Engineer: The target is holo-[acyl-carrier-protein] synthase from Streptomycetaceae, and the binder is a 93-residue minibinder.

Target sequence: MTRPQPTAAGGGDGSGQGGSGGVGIRTGTDIVPTSRVNSLVRESGERFLETLLTAGEIEDCTTDRGISLDAVAARLAAKEAVFKTLHAPRSSLPWLSIEVRRTSGGWPEVELHGVARTLALEAGVAELSVSISHDGGFAIAVAVAAVRQ

Starting binder: FNVDKLGLPPELGARVEAFFNEISDDALERYENPTPEDIEHAKAVLRQHFTVDELKDIGDAMQYIVIHSDDKEVVRFLANMTNIIHDVIKAAQ

Predicted starting complex, target first:
């Protein structure tokens, strides 16, 4: 029903909406096969995971039976999903700066550090949430960012 | 190994290429299965030529290829390089 109004300046609309004034929603999604994580560990060793995951994330992925490859795959998917919401095409994904921790209630929460926090601020990200699931040898993550424009 | 695949800014990419050439005549071959001496050599050169922030950027770019590439030689090479870079970062912090 609502259409934009043209502006008298010929570049926007007549309502004066030339700047930001609301909150946008961005999403990111990613799928990681658990077999990819198994291959990473087999070819590169578990030590390589410390280059991708914080100590806290490794702790959250570790069970009585050792490290859970499903939980690792879920964190990798989550970091990629979060990064997609930042719209930073000239930046590498800052793996250790996007931290996905397990809360005491069991759901994931995202903490941004260093360069990831800077990218989020530059993108106008006000809030960021992630949800994770894994089944059938795949992990999926969905990230949702509230963006001030 | 083609450094352009890292997608780094041109000046940083050129310095990474120079680093590969400094540590070996064929870094891909040598660092697919590096000796402890190879590792210490690479660490020393990295400390001399890059800041911690630059090392983080380089490591992040290499990690992306390690996770997404099907080329086992490149994966093993870059995973080893990433581990070396992260050791240098940890020692500097």
């Amino acid at each position: 029903m609502t259409r934009p109004q043209p502006t008298a300046a010929g570049g926007g609309d007549g309502s004066g909406q030339g700047g930001s004034g609301g909150v946008g929603i961005r999403t990111g999604t990613d799928i990681v096969p658990t077999s990819r994580v198994n291959s990473l560990v087999r070819e590169s060793g578990e030590r390589f995971l410390e280059t991708l995951l914080t100590a806290g994330e490794i702790e959250d992925c570790t069970t009585d039976r050792g490290i859970s490859l499903d939980a690792v795959a879920a964190r990798l998917a989550a970091k990629e999903a979060v990064f997609k919401t930042l719209h930073a095409p000239r930046s590498s994904l800052p793996w250790l700066s996007i931290e996905v921790r397990r809360t005491s209630g069991g759901w994931p929460e995202v903490e941004l550090h260093g360069v990831a926090r800077t990218l989020a601020l530059e993108a106008g990200v006000a809030e960021l949430s992630v949800s994770i699931s894994h089944d059938g040898g795949f992990a999926i993550a969905v990230a949702v960012a509230a963006v001030r424009q | 190994f083609n450094v352009d695949k890292l997608g780094l800014p041109p000046e940083l990419g050129a310095r990474v290429e120079a680093f590969f050439n400094e540590i070996s005549d064929d870094a891909l071959e040598r660092y697919e299965n590096p000796t402890p001496e190879d590792i210490e050599h690479a660490k020393a050169v990295l400390r001399q030529h890059f800041t911690v922030d630059e090392l983080k950027d380089i490591g992040d770019a290499m990690q992306y290829i390690v996770i997404h590439s099907d080329d086992k030689e490149v994966v093993r090479f870059l995973a080893n390089m990433t581990n070396i870079i992260h050791d240098v970062i940890k020692a500097a912090q």

Where do they meet?

Analyst: The target's site includes a helical surface carrying Arg47, Phe48, Thr51 and Leu52, and a loop running from Ser92 toward Trp95. The binder faces it with helices 4 and 5. Every structure and binding effect here comes from computation, not experiment. Each step is made on the best design so far and compared with it.

Engineer: Would Asp57→Ser with Asn83→Leu strengthen the binder's predicted grip?

Analyst: Yes, the pair strengthens predicted binding, and both edits are kept. Position 57, on helix 4, only grazes the target's Ser92 before and after. On helix 5, Asn83 rests against the target's Arg47, while leucine reaches Phe48 too. A nonpolar side chain plausibly suits that ring, but neither edit can be credited alone.

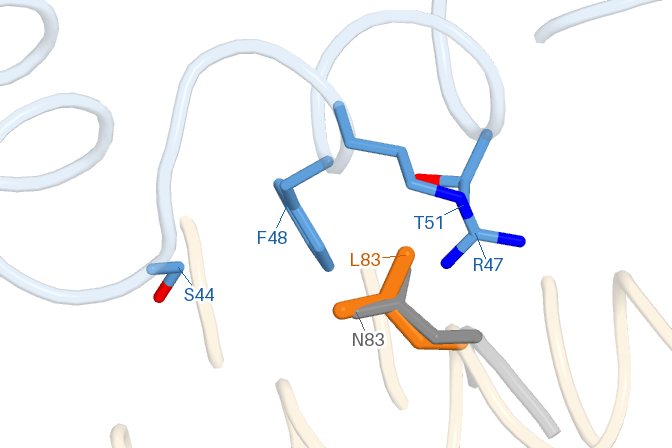
Asn83→Leu, with the old side chain gray, the new one orange, and target residues Ser44, Arg47, Phe48 and Thr51 blue. In every panel, a dashed line is a polar contact in that particular model; some don't hold up in repeat predictions, and the text doesn't count them.

Engineer: If Arg76→Asn were made, would binding suffer?

Analyst: No, it is predicted to hold steady, and Arg76 stays. This helix 5 arginine forms a salt bridge with the target's Glu43 in the starting model, but here either residue only brushes it, so there may be little to lose.

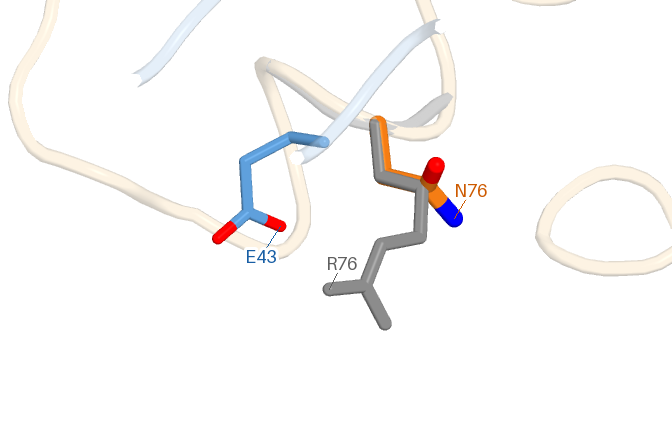
Arg76→Asn beside the target's Glu43.

Engineer: Is Thr82→Val a gain or a loss, in your view?

Analyst: Seemingly a gain in predicted binding, and it carries forward. Both residues lie against the target's Phe48 and Thr51 from helix 5, while the binder's Gln63 shifts its packing from Thr51 to Phe48. Valine keeps threonine's branched shape but replaces the hydroxyl with a methyl, probably a better neighbour for an aromatic ring.

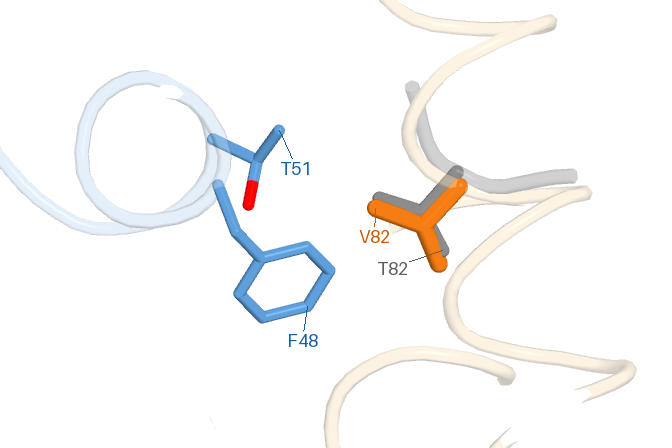
Thr82→Val with the target's Phe48 and Thr51.

Engineer: Would Val66→Trp make a stronger or a weaker candidate?

Analyst: Weaker, the predictions suggest, so Val66 stays. On helix 4, valine touches the target's Phe48. Tryptophan adds Leu40, Leu52 and Ser44, with a hydrogen bond to the serine. Other contacts shift too, including the binder's Gln63 leaving Phe48. The added contacts don't explain the loss, though the bulky ring may crowd the interface.

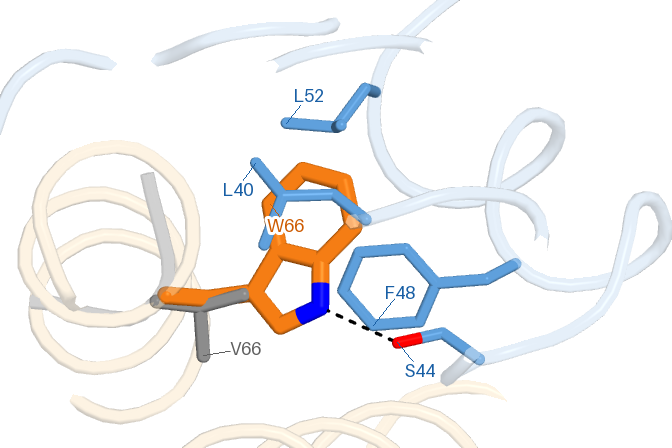
Val66→Trp among the target's Leu40, Ser44, Phe48 and Leu52.

Engineer: Would Leu83→Met strengthen the grip?

Analyst: No, it weakens the modelled grip, and leucine remains. Leucine touches the target's Arg47 and Phe48, whereas methionine keeps only Phe48. Its flexible, unbranched chain may fit this surface less snugly.

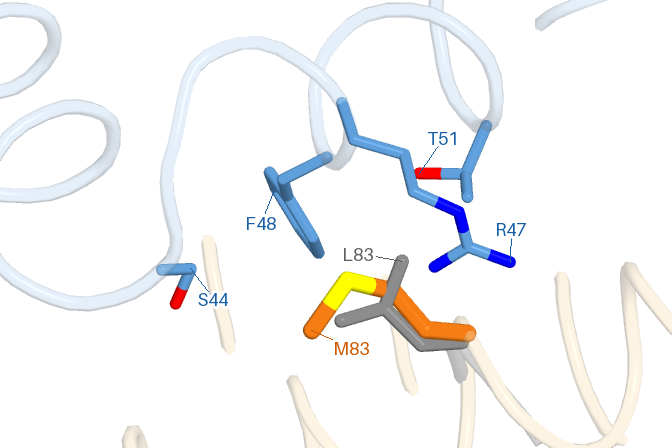
Leu83→Met with the target's Ser44, Arg47, Phe48 and Thr51.

Engineer: If the next step were Ala61→Ser, would binding suffer?

Analyst: Yes, predicted binding would suffer, so the edit is dropped. Either residue on helix 4 scarcely reaches the target's Ser92. Elsewhere, the binder's Gln63 loses the target's Phe48, and its Ser69 loses a backbone hydrogen bond to the target's Arg36. Serine favors helices less than alanine does, so the effect may be indirect.

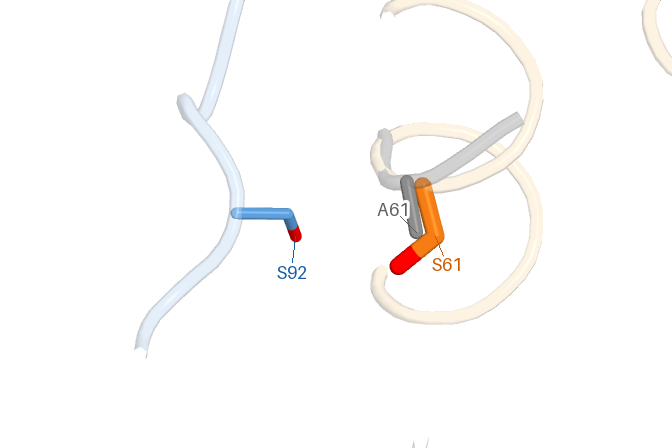
Ala61→Ser near the target's Ser92.

Engineer: Would you call Asp60→Val a gain or a loss?

Analyst: A loss, as computed, and Asp60 stays. From helix 4, aspartate nestles against the target's Leu93, Pro94 and Trp95, with a backbone hydrogen bond to Trp95. Valine gives these up for Ser92. The binder's His68 also loses its hydrogen bond to the target's Glu80, and a new salt bridge from its Lys72 to the target's Glu43 apparently cannot compensate.

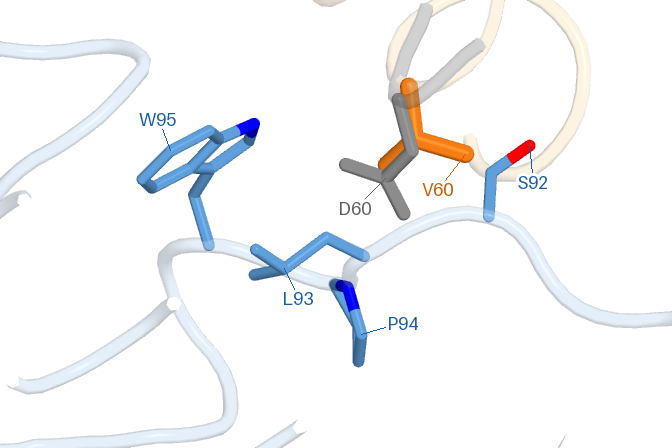
Asp60→Val beside the target's Ser92, Leu93, Pro94 and Trp95.

Engineer: Would Asp70→Glu with Val82→Met be stronger or weaker?

Analyst: Far weaker in the predictions, and neither is kept. Asp70, in a binder loop, forms a salt bridge with the target's Arg36, while the longer glutamate finds no lasting partner. Methionine still touches the target's Phe48 and Thr51, but the binder's Asp60 loses Trp95 and its Gln63 loses Phe48. The broken bridge, the added bulk or both could be responsible.

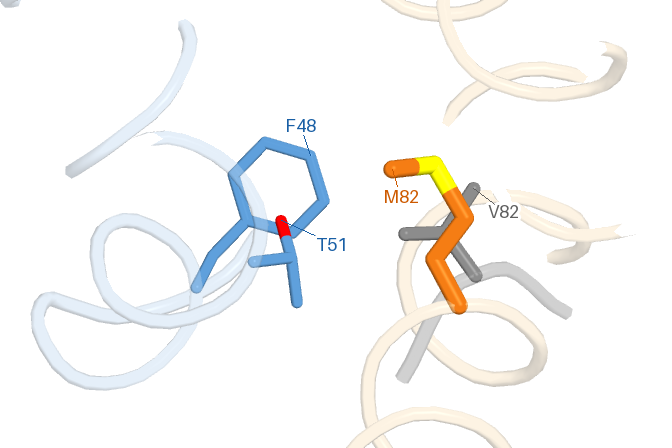
Val82→Met with the target's Phe48 and Thr51.

Engineer: Would Asp60→Phe tighten the hold on the target?

Analyst: No, it greatly weakens the predicted hold and is set aside. Phenylalanine lies along the target's Ser92, Leu93 and Pro94 but misses Trp95. The binder's Ile67 and Ser69 also lose backbone hydrogen bonds to the target's Arg36. Both nonpolar replacements forfeit Trp95, suggesting that this spot needs a small hydrogen-bond acceptor.

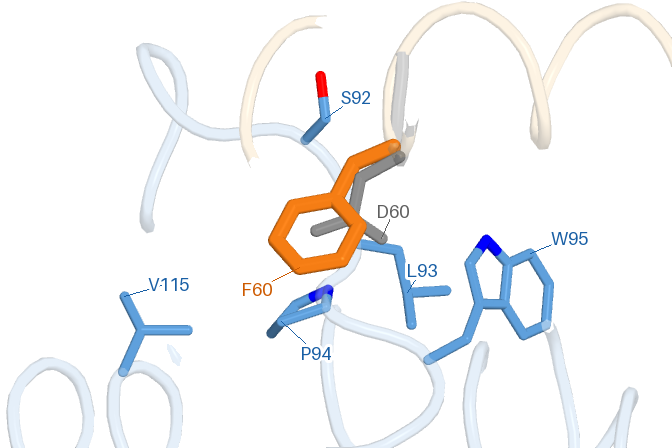
Asp60→Phe with the target's Ser92, Leu93, Pro94, Trp95 and Val115.

Engineer: If Gln63→Asn were made, would binding suffer?

Analyst: No, it is actually predicted to improve, giving a new best design so far. On helix 4, asparagine keeps the hydrogen bonds to the backbone and side chain of the target's Thr51, and still touches Leu52 and Trp95, though no longer Phe48. The shorter amide may make the same bonds with less flexibility to give up.

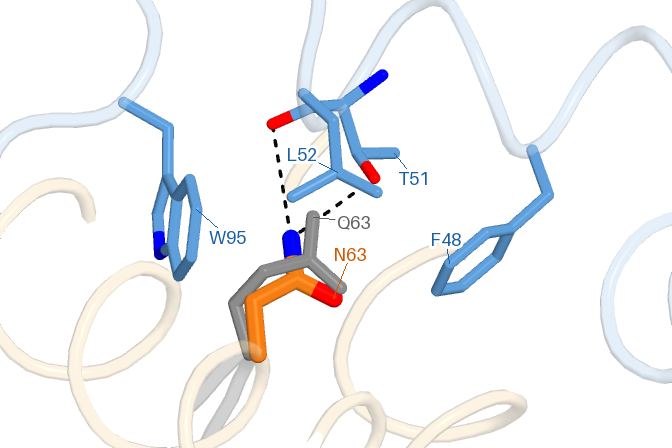
Gln63→Asn among the target's Phe48, Thr51, Leu52 and Trp95.

Engineer: Is Ser69→Gly with Ala79→Gln a gain or a loss?

Analyst: Seemingly a wash for predicted binding, so neither carries forward. In the binder's loop, glycine preserves the backbone hydrogen bond to the target's Arg36. On helix 5, glutamine keeps alanine's contact with the target's Phe48, adding Leu40 and a hydrogen bond to Ser44. The cost of fixing a long polar chain in place might offset those contacts, or the edits might cancel.

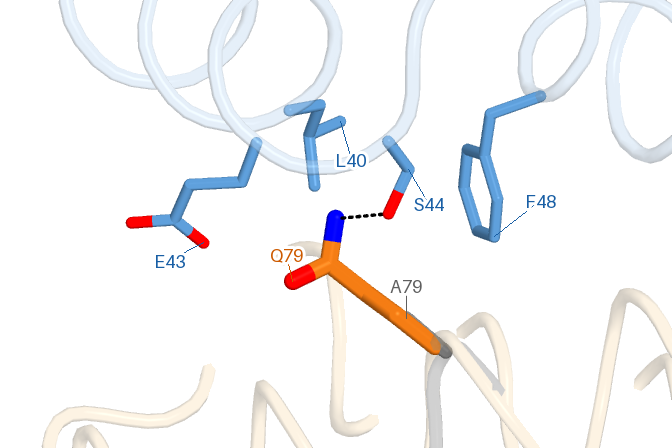
Ala79→Gln with the target's Leu40, Glu43, Ser44 and Phe48.

Engineer: Would Ala61→Leu with Ile67→Tyr make a stronger or a weaker candidate?

Analyst: Much weaker, as modelled, and both are dropped. Leucine presses on the target's Ser92, which alanine hardly reaches. Further along helix 4, tyrosine keeps the target's Trp95 and Arg36 but trades Leu52 for Val32 and Leu76. The binder's Asp60, Tyr64 and Asp70 lose their links to Pro94, Trp95 and Arg36, respectively. Extra bulk may displace the helix, though this step cannot separate the edits.

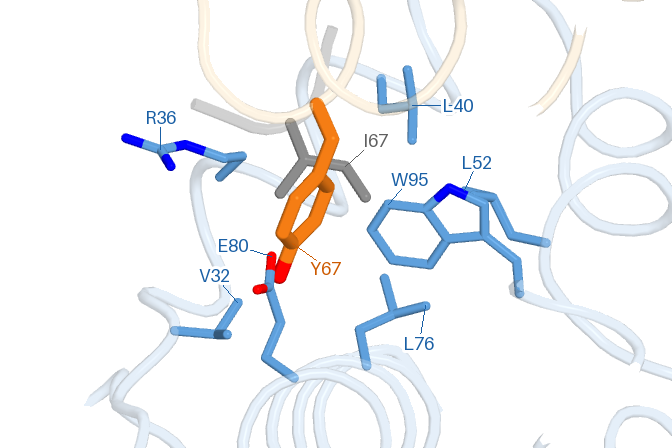
Ile67→Tyr among target residues including Val32, Arg36, Leu52, Leu76 and Trp95.

Engineer: Would Ala79→Val strengthen the grip?

Analyst: No, computed binding stays roughly where it was, and alanine remains. Both residues touch the target's Phe48, and valine's extra carbons find no new partner.

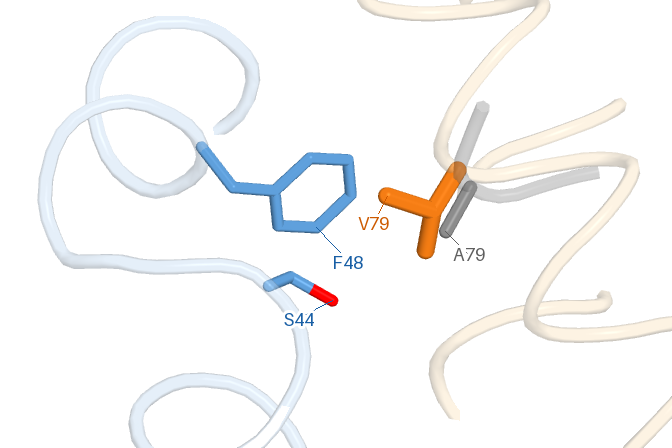
Ala79→Val near the target's Ser44 and Phe48.

Engineer: With Asn63 now in the binder, would binding suffer from Val66→Trp?

Analyst: Yes, it is again predicted to suffer, so valine stays. Valine now touches the target's Leu40 and Phe48, and tryptophan adds Leu52 and a hydrogen-bonded contact with Ser44. Losing in both backgrounds suggests that the ring itself fits poorly, despite touching more of the target.

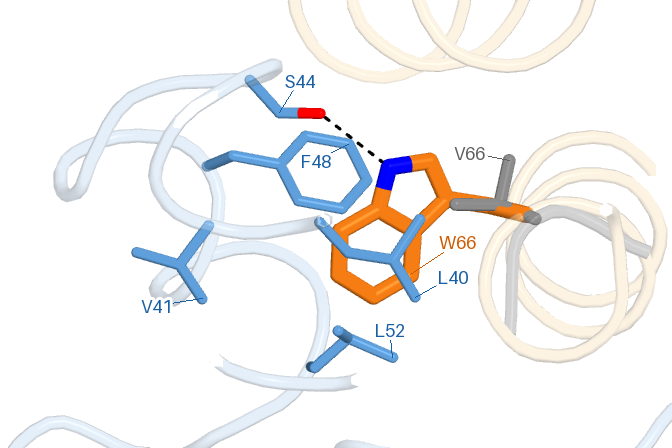
Val66→Trp with the target's Leu40, Val41, Ser44, Phe48 and Leu52.

Engineer: Do you see Tyr64→Asp as a gain or a loss?

Analyst: A predicted loss, so tyrosine is retained. It leans on the target's Trp95 from helix 4, whereas aspartate only skims Leu93 and Trp95. The binder's Asp60 also loses its backbone hydrogen bond to Trp95, so the aromatic ring may help seat that neighbour.

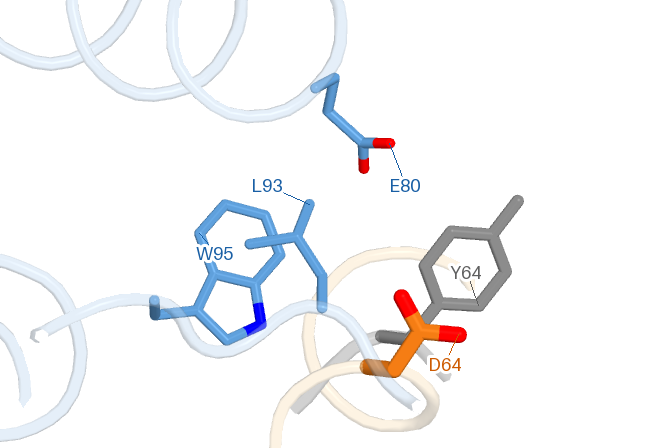
Tyr64→Asp near the target's Glu80, Leu93 and Trp95.

Engineer: Which design is best overall?

Analyst: The one carrying Asp57→Ser, Gln63→Asn, Thr82→Val and Asn83→Leu. Its predicted binding is far better than the start's, and its interface is modelled with confidence.

Final binder: FNVDKLGLPPELGARVEAFFNEISDDALERYENPTPEDIEHAKAVLRQHFTVDELKSIGDAMNYIVIHSDDKEVVRFLANMVLIIHDVIKAAQ

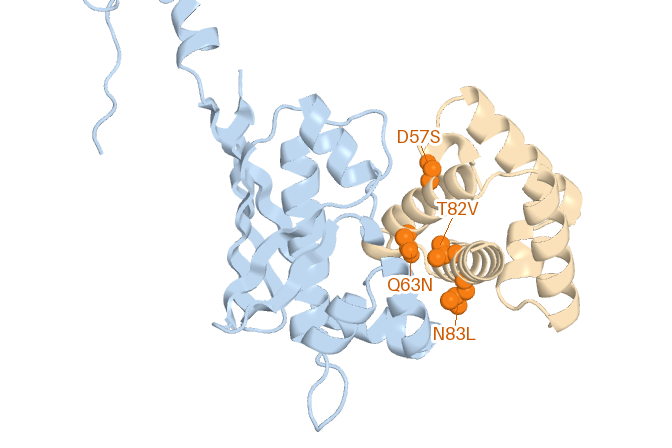
The final complex, with the target pale blue, the binder pale orange and side chains that differ from the start as orange spheres.

Engineer: What does this target want from a binder?

Analyst: Around the target's Phe48, the predictions favor compact, branched nonpolar side chains: the binder's Val66, Val82 and Leu83. Around Trp95 and Thr51, they favor short hydrogen-bonding residues at binder positions 60 and 63, aspartate and asparagine, supported by aromatic Tyr64 and nonpolar Ile67. The binder's Asp70, Arg76, Asp87 and Lys90 pair with the target's Arg36, Glu43, Arg47 and Glu50, although Arg76 appears replaceable and the last two go untested. Binder position 79 tolerates larger residues without clear benefit.

The predictions disfavor nonpolar residues at binder position 60, serine at 61, aspartate at 64, tryptophan at 66 and methionine at 83, along with the paired enlargements at 61 and 67 or at 70 and 82. Overall, they favor a close fit that preserves the hydrogen bonds to Thr51 and Trp95 over larger side chains that simply touch more.